# Interface edits in a nanobody against a Megasphaera LysM protein

The nanobody covered a largely helical surface of a LysM peptidoglycan-binding domain-containing protein from Megasphaera. This surface combined a cluster of acidic side chains with a hydrophobic patch that extended onto a neighbouring loop.

Target sequence: MTLKKWAILVSVSALAGVAWGYCENQLKEKPTAPTVHVVEEGETVWSLARPIADRRGEDIRDTICQLMADNDIGIDAVIYPGQKIVIK

Starting binder sequence: QVQLQESGGGLVQPGGSLRLSCAASGFTSDILFMYWVRQAPEKGLEWVSTIRIDTGRTYYKDSVKGRFTVSRDNAKNTLYLQMNSLKPEDAAQYYCATVDLDTFTLAYRGQGTQVTVSS

Here is the predicted structure of the unmutated complex.
């Protein structure tokens, strides 16, 4: 492969990856994919994120960041029993 | 020793833009995530955005999505926050920081830079 073809392939793959993530997020919302989890005693952002990260095949730390972002959880990661957590 | 220094704050009109910079000094090879947080007078510290250093994946508070963009220049060890369509509620002291995800505590942060939005 010439350098131009390699650079084009890398660029297309990166853009496709961003577009794919955007499309997947939109599709999840259309079929009403978001679920609401009610926090149980003893749960932490780590314990909530573990099964989600496993299902998505992603690093649990990315799942934690996304959960905290989607639910306005402070950087201290405090959650309370009875709190409603949206899982997108 | 890790040191973080924010700059780029100032006074802007509603709808305006600012680009904040966070210069890092000292090597932090074990740091995976960098954060932008902000604090308005008499309010608690509010998370704004996060970037994962090794992948470049970004995360945003819902109220800033589409308006703010976090990025990093690895060659200069500098973190950026591009803030567009600024609103009065965005006025705050802005900090770049690292957070220990095992304890969820700030490990390092800078002195902050003030963003003021007024008509």
């Amino acid at each position: 492969m010439t350098l131009k073809k390699w650079a084009i392939l890398v660029s297309v793959s990166a853009l496709a990856g961003v577009a794919w993530g955007y499309c997947e997020n939109q599709l999840k919302e259309k079929p009403t994919a978001p679920t609401v989890h009610v926090v149980e005693e003893g749960e932490t952002v780590w314990s909530l994120a573990r099964p989600i990260a496993d299902r998505r095949g992603e690093d649990i730390r990315d799942t934690i960041c996304q959960l905290m972002a989607d639910n306005d959880i402070g950087i201290d990661a405090v959650i309370y029993p009875g709190q409603k957590i949206v899982i997108k | 020793q890790v040191q973080l220094q924010e700059s780029g704050g100032g006074l802007v009109q509603p709808g305006g833009s600012l680009r904040l910079s966070c210069a890092a000094s000292g090597f932090t090879s074990d740091i995976l995530f960098m954060y932008w947080v902000r604090q308005a007078p008499e309010k608690g510290l509010e998370w704004v955005s996060t970037i994962r250093i090794d992948t470049g994946r970004t995360y945003y508070k819902d109220s800033v999505k589409g308006r703010f963009t976090v990025s990093r220049d690895n060659a200069k060890n500098t973190l950026y926050l591009q803030m567009n369509s600024l609103k009065p509620e965005d006025a705050a002291q802005y900090y770049c920081a690292t957070v220990d995800l095992d304890t969820f505590t700030l490990a390092y942060r800078g002195q902050g830079t003030q963003v003021t939005v007024s008509s």

All structures and binding outcomes were computed rather than measured. Each variant was made from the best design so far, called the template, and compared with it. Numbering runs sequentially along each chain and follows no antibody scheme. Residues belong to the binder unless assigned to the target.

1. Relative to the starting template, F104N made the predicted interaction far weaker. Phe104 in CDR3 had rested against target Val45, Trp46, Ile64, Met68, Asp76 and Ala77. The variant could not be placed reliably on the target, probably because a small polar amide could not replace a ring on this largely hydrophobic patch.

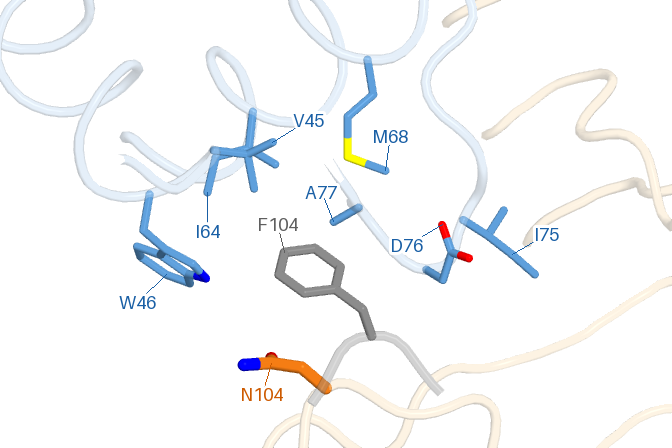
F104N overlaid on the template's pose near target Val45, Trp46, Ile64 and Met68, with the old side chain gray, the new one orange and target residues blue. These views use one predicted model apiece and draw its polar contacts as dashes; a bond that most other predictions lack is treated as absent in the text.

2. In this binder, Y59V with D102K sharply reduced predicted binding. Tyr59 in CDR2 had hydrogen-bonded to target Asp62 and lain against target Cys65 and Gln66, whereas Asp102 in CDR3 only grazed target Trp46. No dependable complex emerged, and the lost ring could not be separated from the charge reversal as a cause.

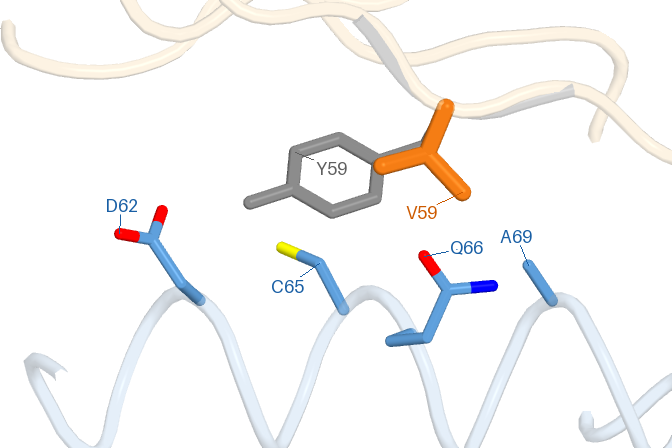
Y59V overlaid on the template's pose beside target Asp62, Cys65, Gln66 and Ala69.

3. Due to R52Y and Y59N, the modelled interaction was severely undermined. Arg52 in CDR2 had formed salt bridges with target Asp59 and Asp62. Removing its charge along with the Tyr59 ring plausibly cost both electrostatic attraction and packing, although the variant's position was too uncertain to show new contacts.

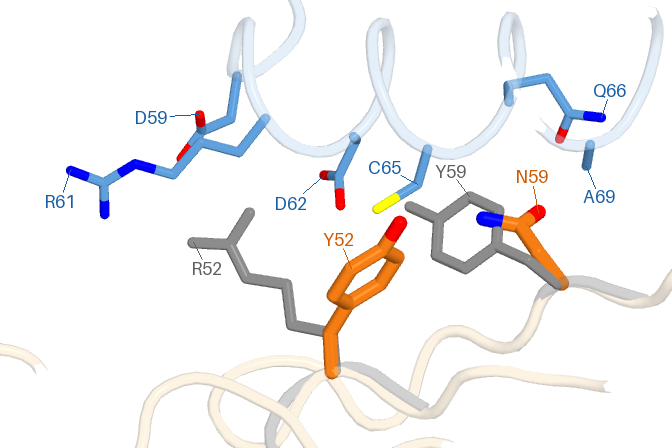
R52Y and Y59N overlaid on the template's pose near target Asp59, Asp62, Cys65 and Gln66.

4. The Y59D variant was predicted to bind the target far worse. This edit alone left the binder without a well-defined binding mode. Aspartate removed the ring that had covered target Cys65 and Gln66, and presumably brought a repelling charge toward target Asp62.

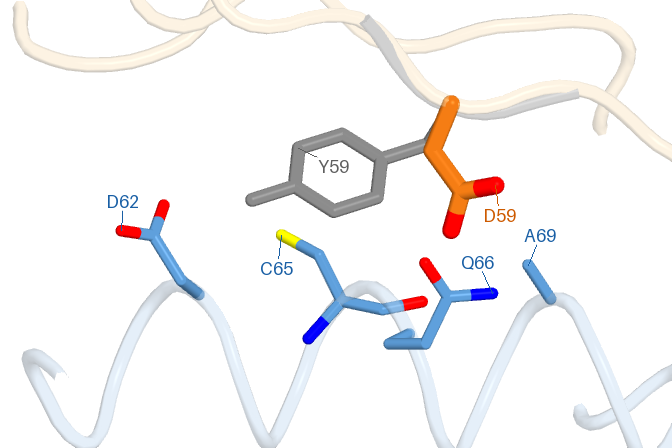
Y59D overlaid on the template's pose beside target Asp62, Cys65 and Gln66.

5. Relative to the template, Y35F with Y59F made the predicted interaction stronger. Phe59 gave up the hydrogen bond but packed against target Asp62, Cys65 and Gln66, suggesting that the ring mattered more than its hydroxyl. In CDR1, Tyr35 had only brushed target Cys65, and Phe35 made no consistent contact. Elsewhere, Asp102 gained a salt bridge to target Arg61, while Phe104 lost contact with target Met68. Neither edit was tested alone, and both were carried forward.

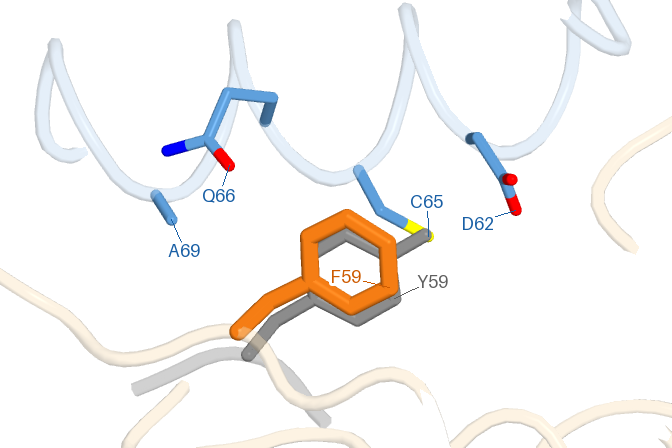
Y59F with target Asp62, Cys65, Gln66 and Ala69.

6. In this binder, F33W with D102E did not appreciably alter predicted binding. Phe33 in CDR1 had packed against target Arg61 and Cys65, whereas Trp33 met target Asp59 and Arg61 and hydrogen-bonded to target Asp62. Glu102 lost the salt bridge to target Arg61. Gains and losses may have cancelled, and the template was retained.

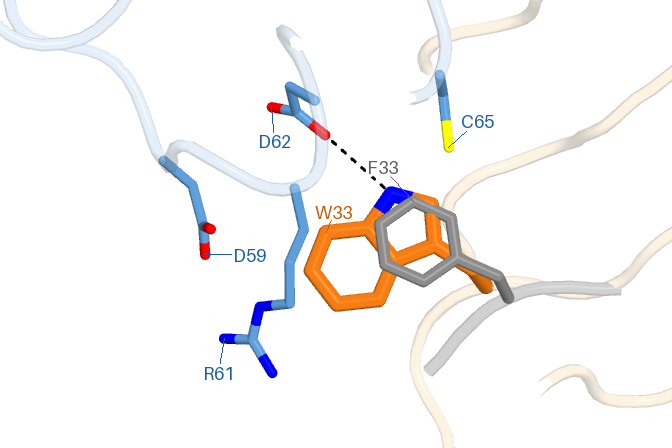
F33W with target Asp59, Arg61, Asp62 and Cys65.

7. Due to F33N, the computed interaction was undermined. Asn33 kept no stable contact where the ring had covered target Arg61 and Cys65, probably because it was too short and polar. New packing between Phe35 and target Ile75 did not make up the difference.

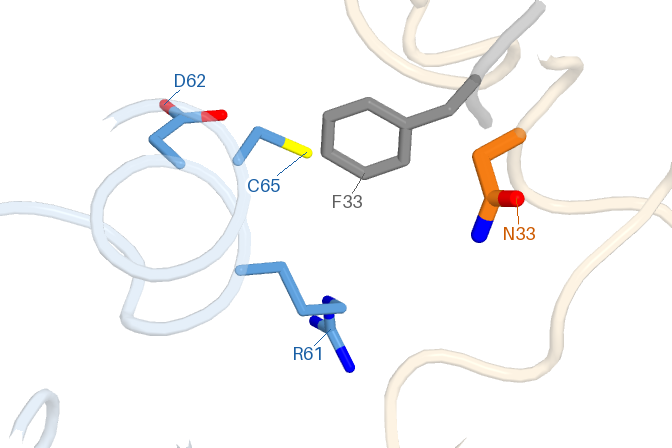
F33N with target Arg61, Asp62 and Cys65.

8. The F33L variant was expected to bind the target worse. Leu33 reached target Cys65 but not target Arg61, and Arg57 in CDR2 lost its salt bridge to target Glu58. Hydrophobicity alone seemed insufficient at a position where a broad, flat ring could span both target residues.

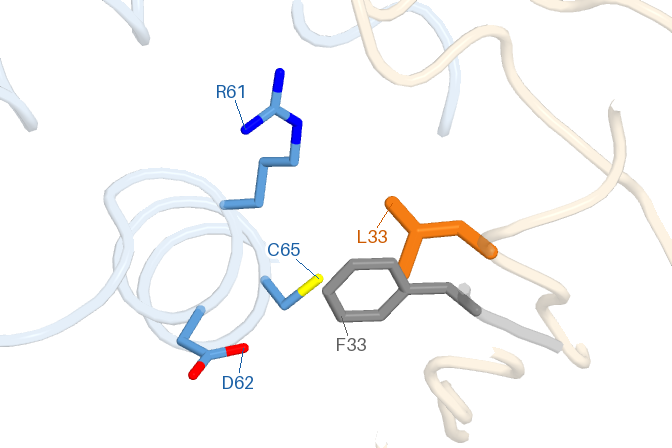
F33L with target Arg61, Asp62 and Cys65.

9. Compared with the template, F33Y with V99I made the modelled interaction stronger. Tyr33 preserved the ring contacts with target Arg61 and Cys65 and added hydrogen bonds to the side chain and backbone of target Asp62. In CDR3, the larger Ile99 settled against target Ile75, which valine had scarcely reached. Framework Leu45 also met target Ile75, and Phe104 regained target Met68. Either edit could have contributed, and both entered the template.

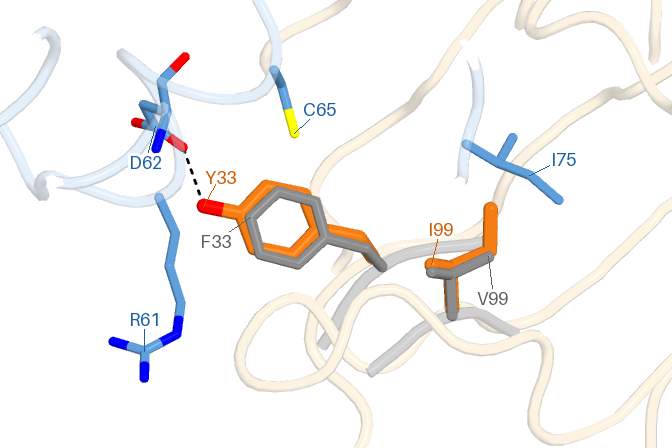
F33Y and V99I with target Arg61, Asp62, Cys65 and Ile75.

10. In this binder, Y33W with R57K reduced predicted binding. Trp33 lay against target Arg61, Asp62 and Cys65 but lacked tyrosine's hydrogen bonds. Arg57 had formed salt bridges with target Glu58 and Asp62, whereas Lys57 made only marginal contact with the latter. Both edits conserved side-chain character yet lost polar contacts, suggesting that the acidic cluster required particular reach and geometry.

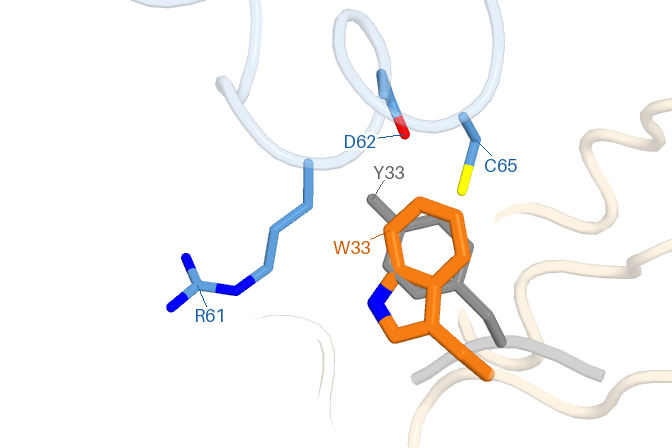
Y33W with target Arg61, Asp62 and Cys65.

11. Due to L101W, the predicted interaction was reinforced. Trp101 in CDR3 kept leucine's backbone hydrogen bond to target Trp46 and its packing against target Arg61, and also reached target Ile64. The larger indole probably filled this part of the interface more completely. Phe35 gained contact with target Ile75 as Leu45 lost it, and two like-charge pairs separated: binder Asp62 with target Asp70, and binder Lys65 with target Lys88. The edit was carried forward.

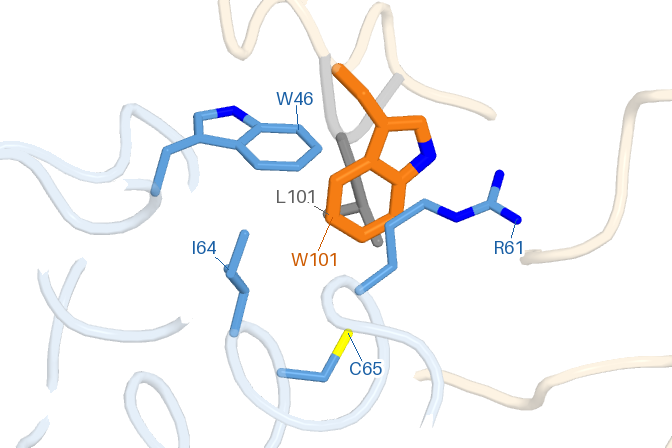
L101W with target Trp46, Arg61, Ile64 and Cys65.

12. The variant carrying F59L and F104N was predicted to bind the target far worse. It lacked both the ring lying on target Asp62, Cys65 and Gln66 and the ring covering the patch around target Trp46, and no trustworthy complex was obtained. F104N had been very damaging alone in variant 1, so the effect of Leu59 remained unknown.

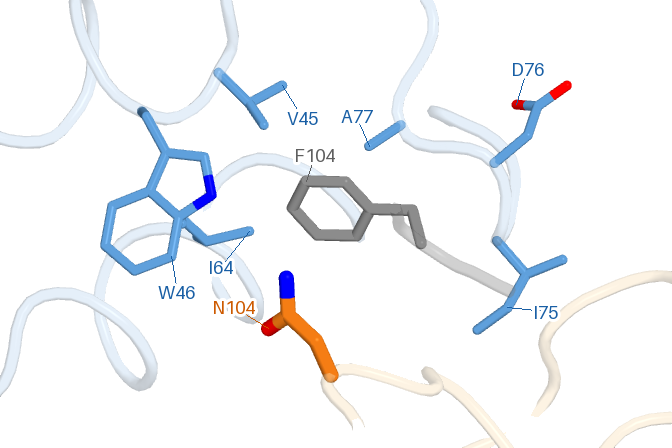
F104N overlaid on the template's pose near target Val45, Trp46, Ile64 and Ala77.

13. Relative to the template, F59K made the computed interaction far weaker. Lys59 touched and hydrogen-bonded to target Gln66 but abandoned target Asp62 and Cys65, and Arg57 lost its salt bridge to target Glu58. A flexible, charged chain appeared to be a poor substitute for a ring on this helix, even beside acidic residues.

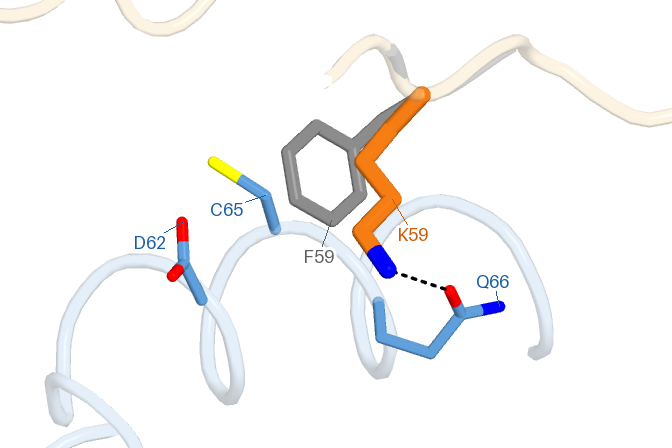
F59K with target Asp62, Cys65 and Gln66.

14. In this binder, Y33K greatly reduced predicted binding. Lys33 still contacted target Arg61 and Cys65 and replaced the hydrogen bonds to target Asp62 with a salt bridge, while Arg52 stopped packing against target Asp59. These contacts did not readily explain so large a loss, although burying a charge may have been costly.

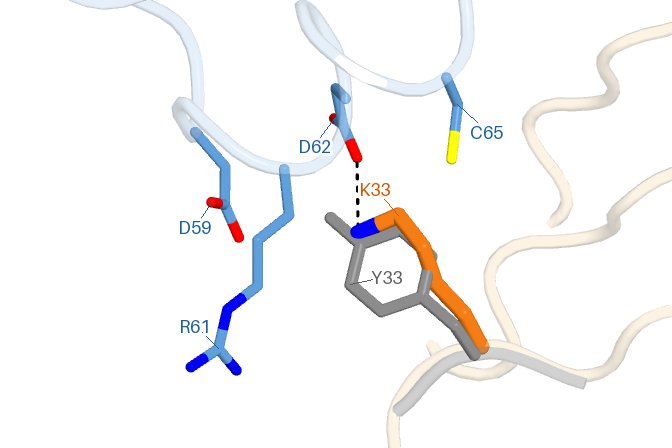
Y33K with target Asp59, Arg61, Asp62 and Cys65.

15. With F35Y and F59W, the modelled interaction was essentially undisturbed. Tyr35 met target Ile75 as phenylalanine had. Trp59 kept the earlier ring contacts, extended to target Ala69 and hydrogen-bonded to target Gln66. Position 59 thus seemed to accept a larger ring, but the added contacts brought the pair no clear advantage, and the template was kept.

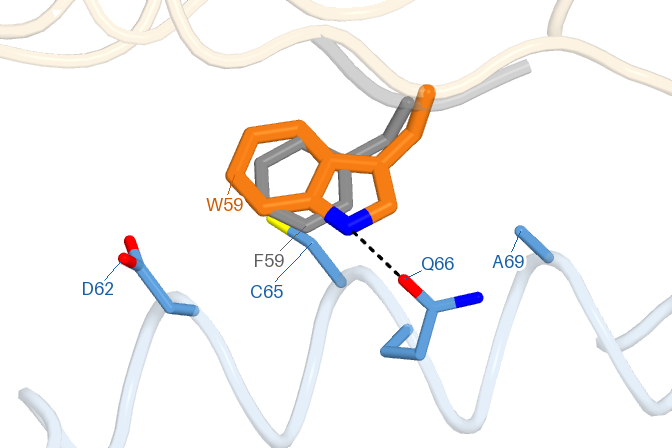
F59W with target Asp62, Cys65, Gln66 and Ala69.

16. The variant combining Y33K and W101L was expected to bind the target far worse. Its placement on the target was unresolved. It removed the tyrosine that had hydrogen-bonded to target Asp62 and the indole that had reached target Ile64, and the loss agreed with the single edits in variants 11 and 14.

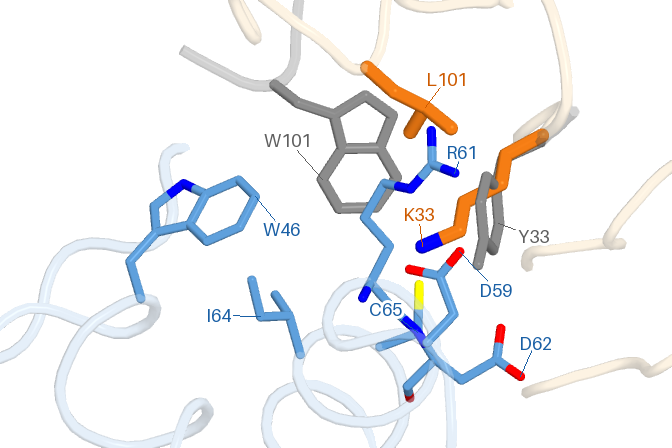
Y33K and W101L overlaid on the template's pose near target Trp46, Arg61, Asp62 and Ile64.

17. Compared with the template, Y33I with W101L made the predicted interaction far weaker. Ile33 retained only target Cys65 and Leu101 only target Arg61, so their hydrogen bonds to target Asp62 and Trp46 disappeared. Ile99 also shifted from target Ile75 to target Asp76. Replacing two rings with smaller aliphatic chains probably loosened the wider interface.

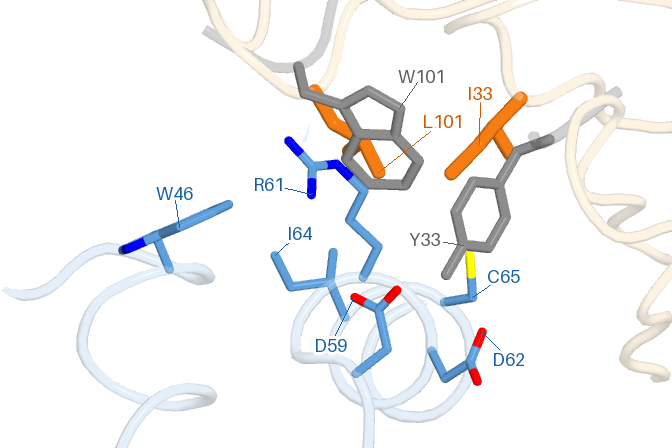
Y33I and W101L with target Trp46, Arg61, Asp62, Ile64 and Cys65.

18. In this binder, I99Y with F104R reduced predicted binding. Tyr99 stayed against target Ile75 and added a hydrogen bond to its backbone. Arg104, however, kept only target Trp46 from the patch that phenylalanine had covered, and Trp101 lost its backbone hydrogen bond to that residue. Lost packing at position 104 was a plausible cause, but the edits were not separated.

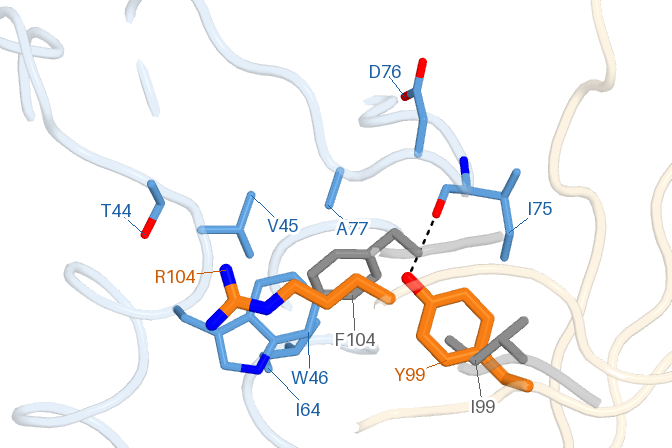
I99Y and F104R with target Val45, Trp46, Ile64 and Ile75.

The best design overall was variant 11, which carried F33Y, Y35F, Y59F, V99I and L101W. It was predicted to bind far better than the starting nanobody, and its interface was modelled with confidence.

Final binder sequence: QVQLQESGGGLVQPGGSLRLSCAASGFTSDILYMFWVRQAPEKGLEWVSTIRIDTGRTFYKDSVKGRFTVSRDNAKNTLYLQMNSLKPEDAAQYYCATIDWDTFTLAYRGQGTQVTVSS

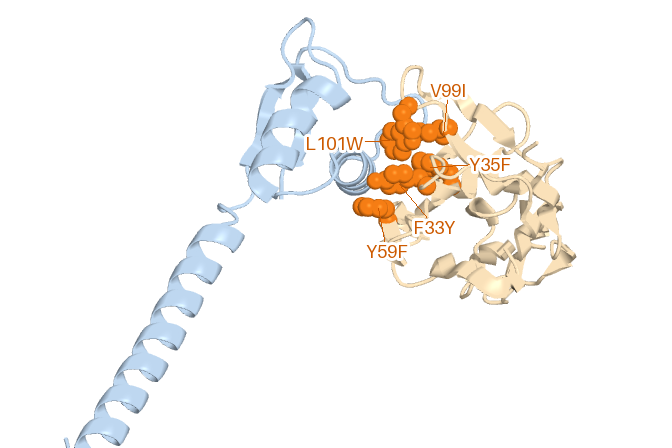
The final complex, with the target pale blue, the binder pale orange and side chains that differ from the start as orange spheres.

On the hydrophobic part of this target, the predictions favored large nonpolar side chains. Phe104 covered target Val45, Trp46 and Ile64, and tryptophan outperformed leucine at position 101, where it spanned target Arg61 and Ile64. Ile99, Phe35 and framework Trp47 gathered around target Ile75, although their individual contributions were not isolated.

Around target Asp62, the predictions favored aromatic rings accompanied by arginines. Tyrosine at position 33 combined packing with hydrogen bonds, and position 59 accommodated phenylalanine, tyrosine or tryptophan. Arg52 and Arg57 paired with the acidic cluster of target Glu58, Asp59 and Asp62, while the unedited framework Lys61 paired with target Asp72.

The predictions disfavored every variant that replaced either arginine or put a non-aromatic residue at position 33, 59 or 104. A new salt bridge or hydrogen bond did not compensate for a lost ring, so polar contacts appeared most useful when aromatic packing stayed intact.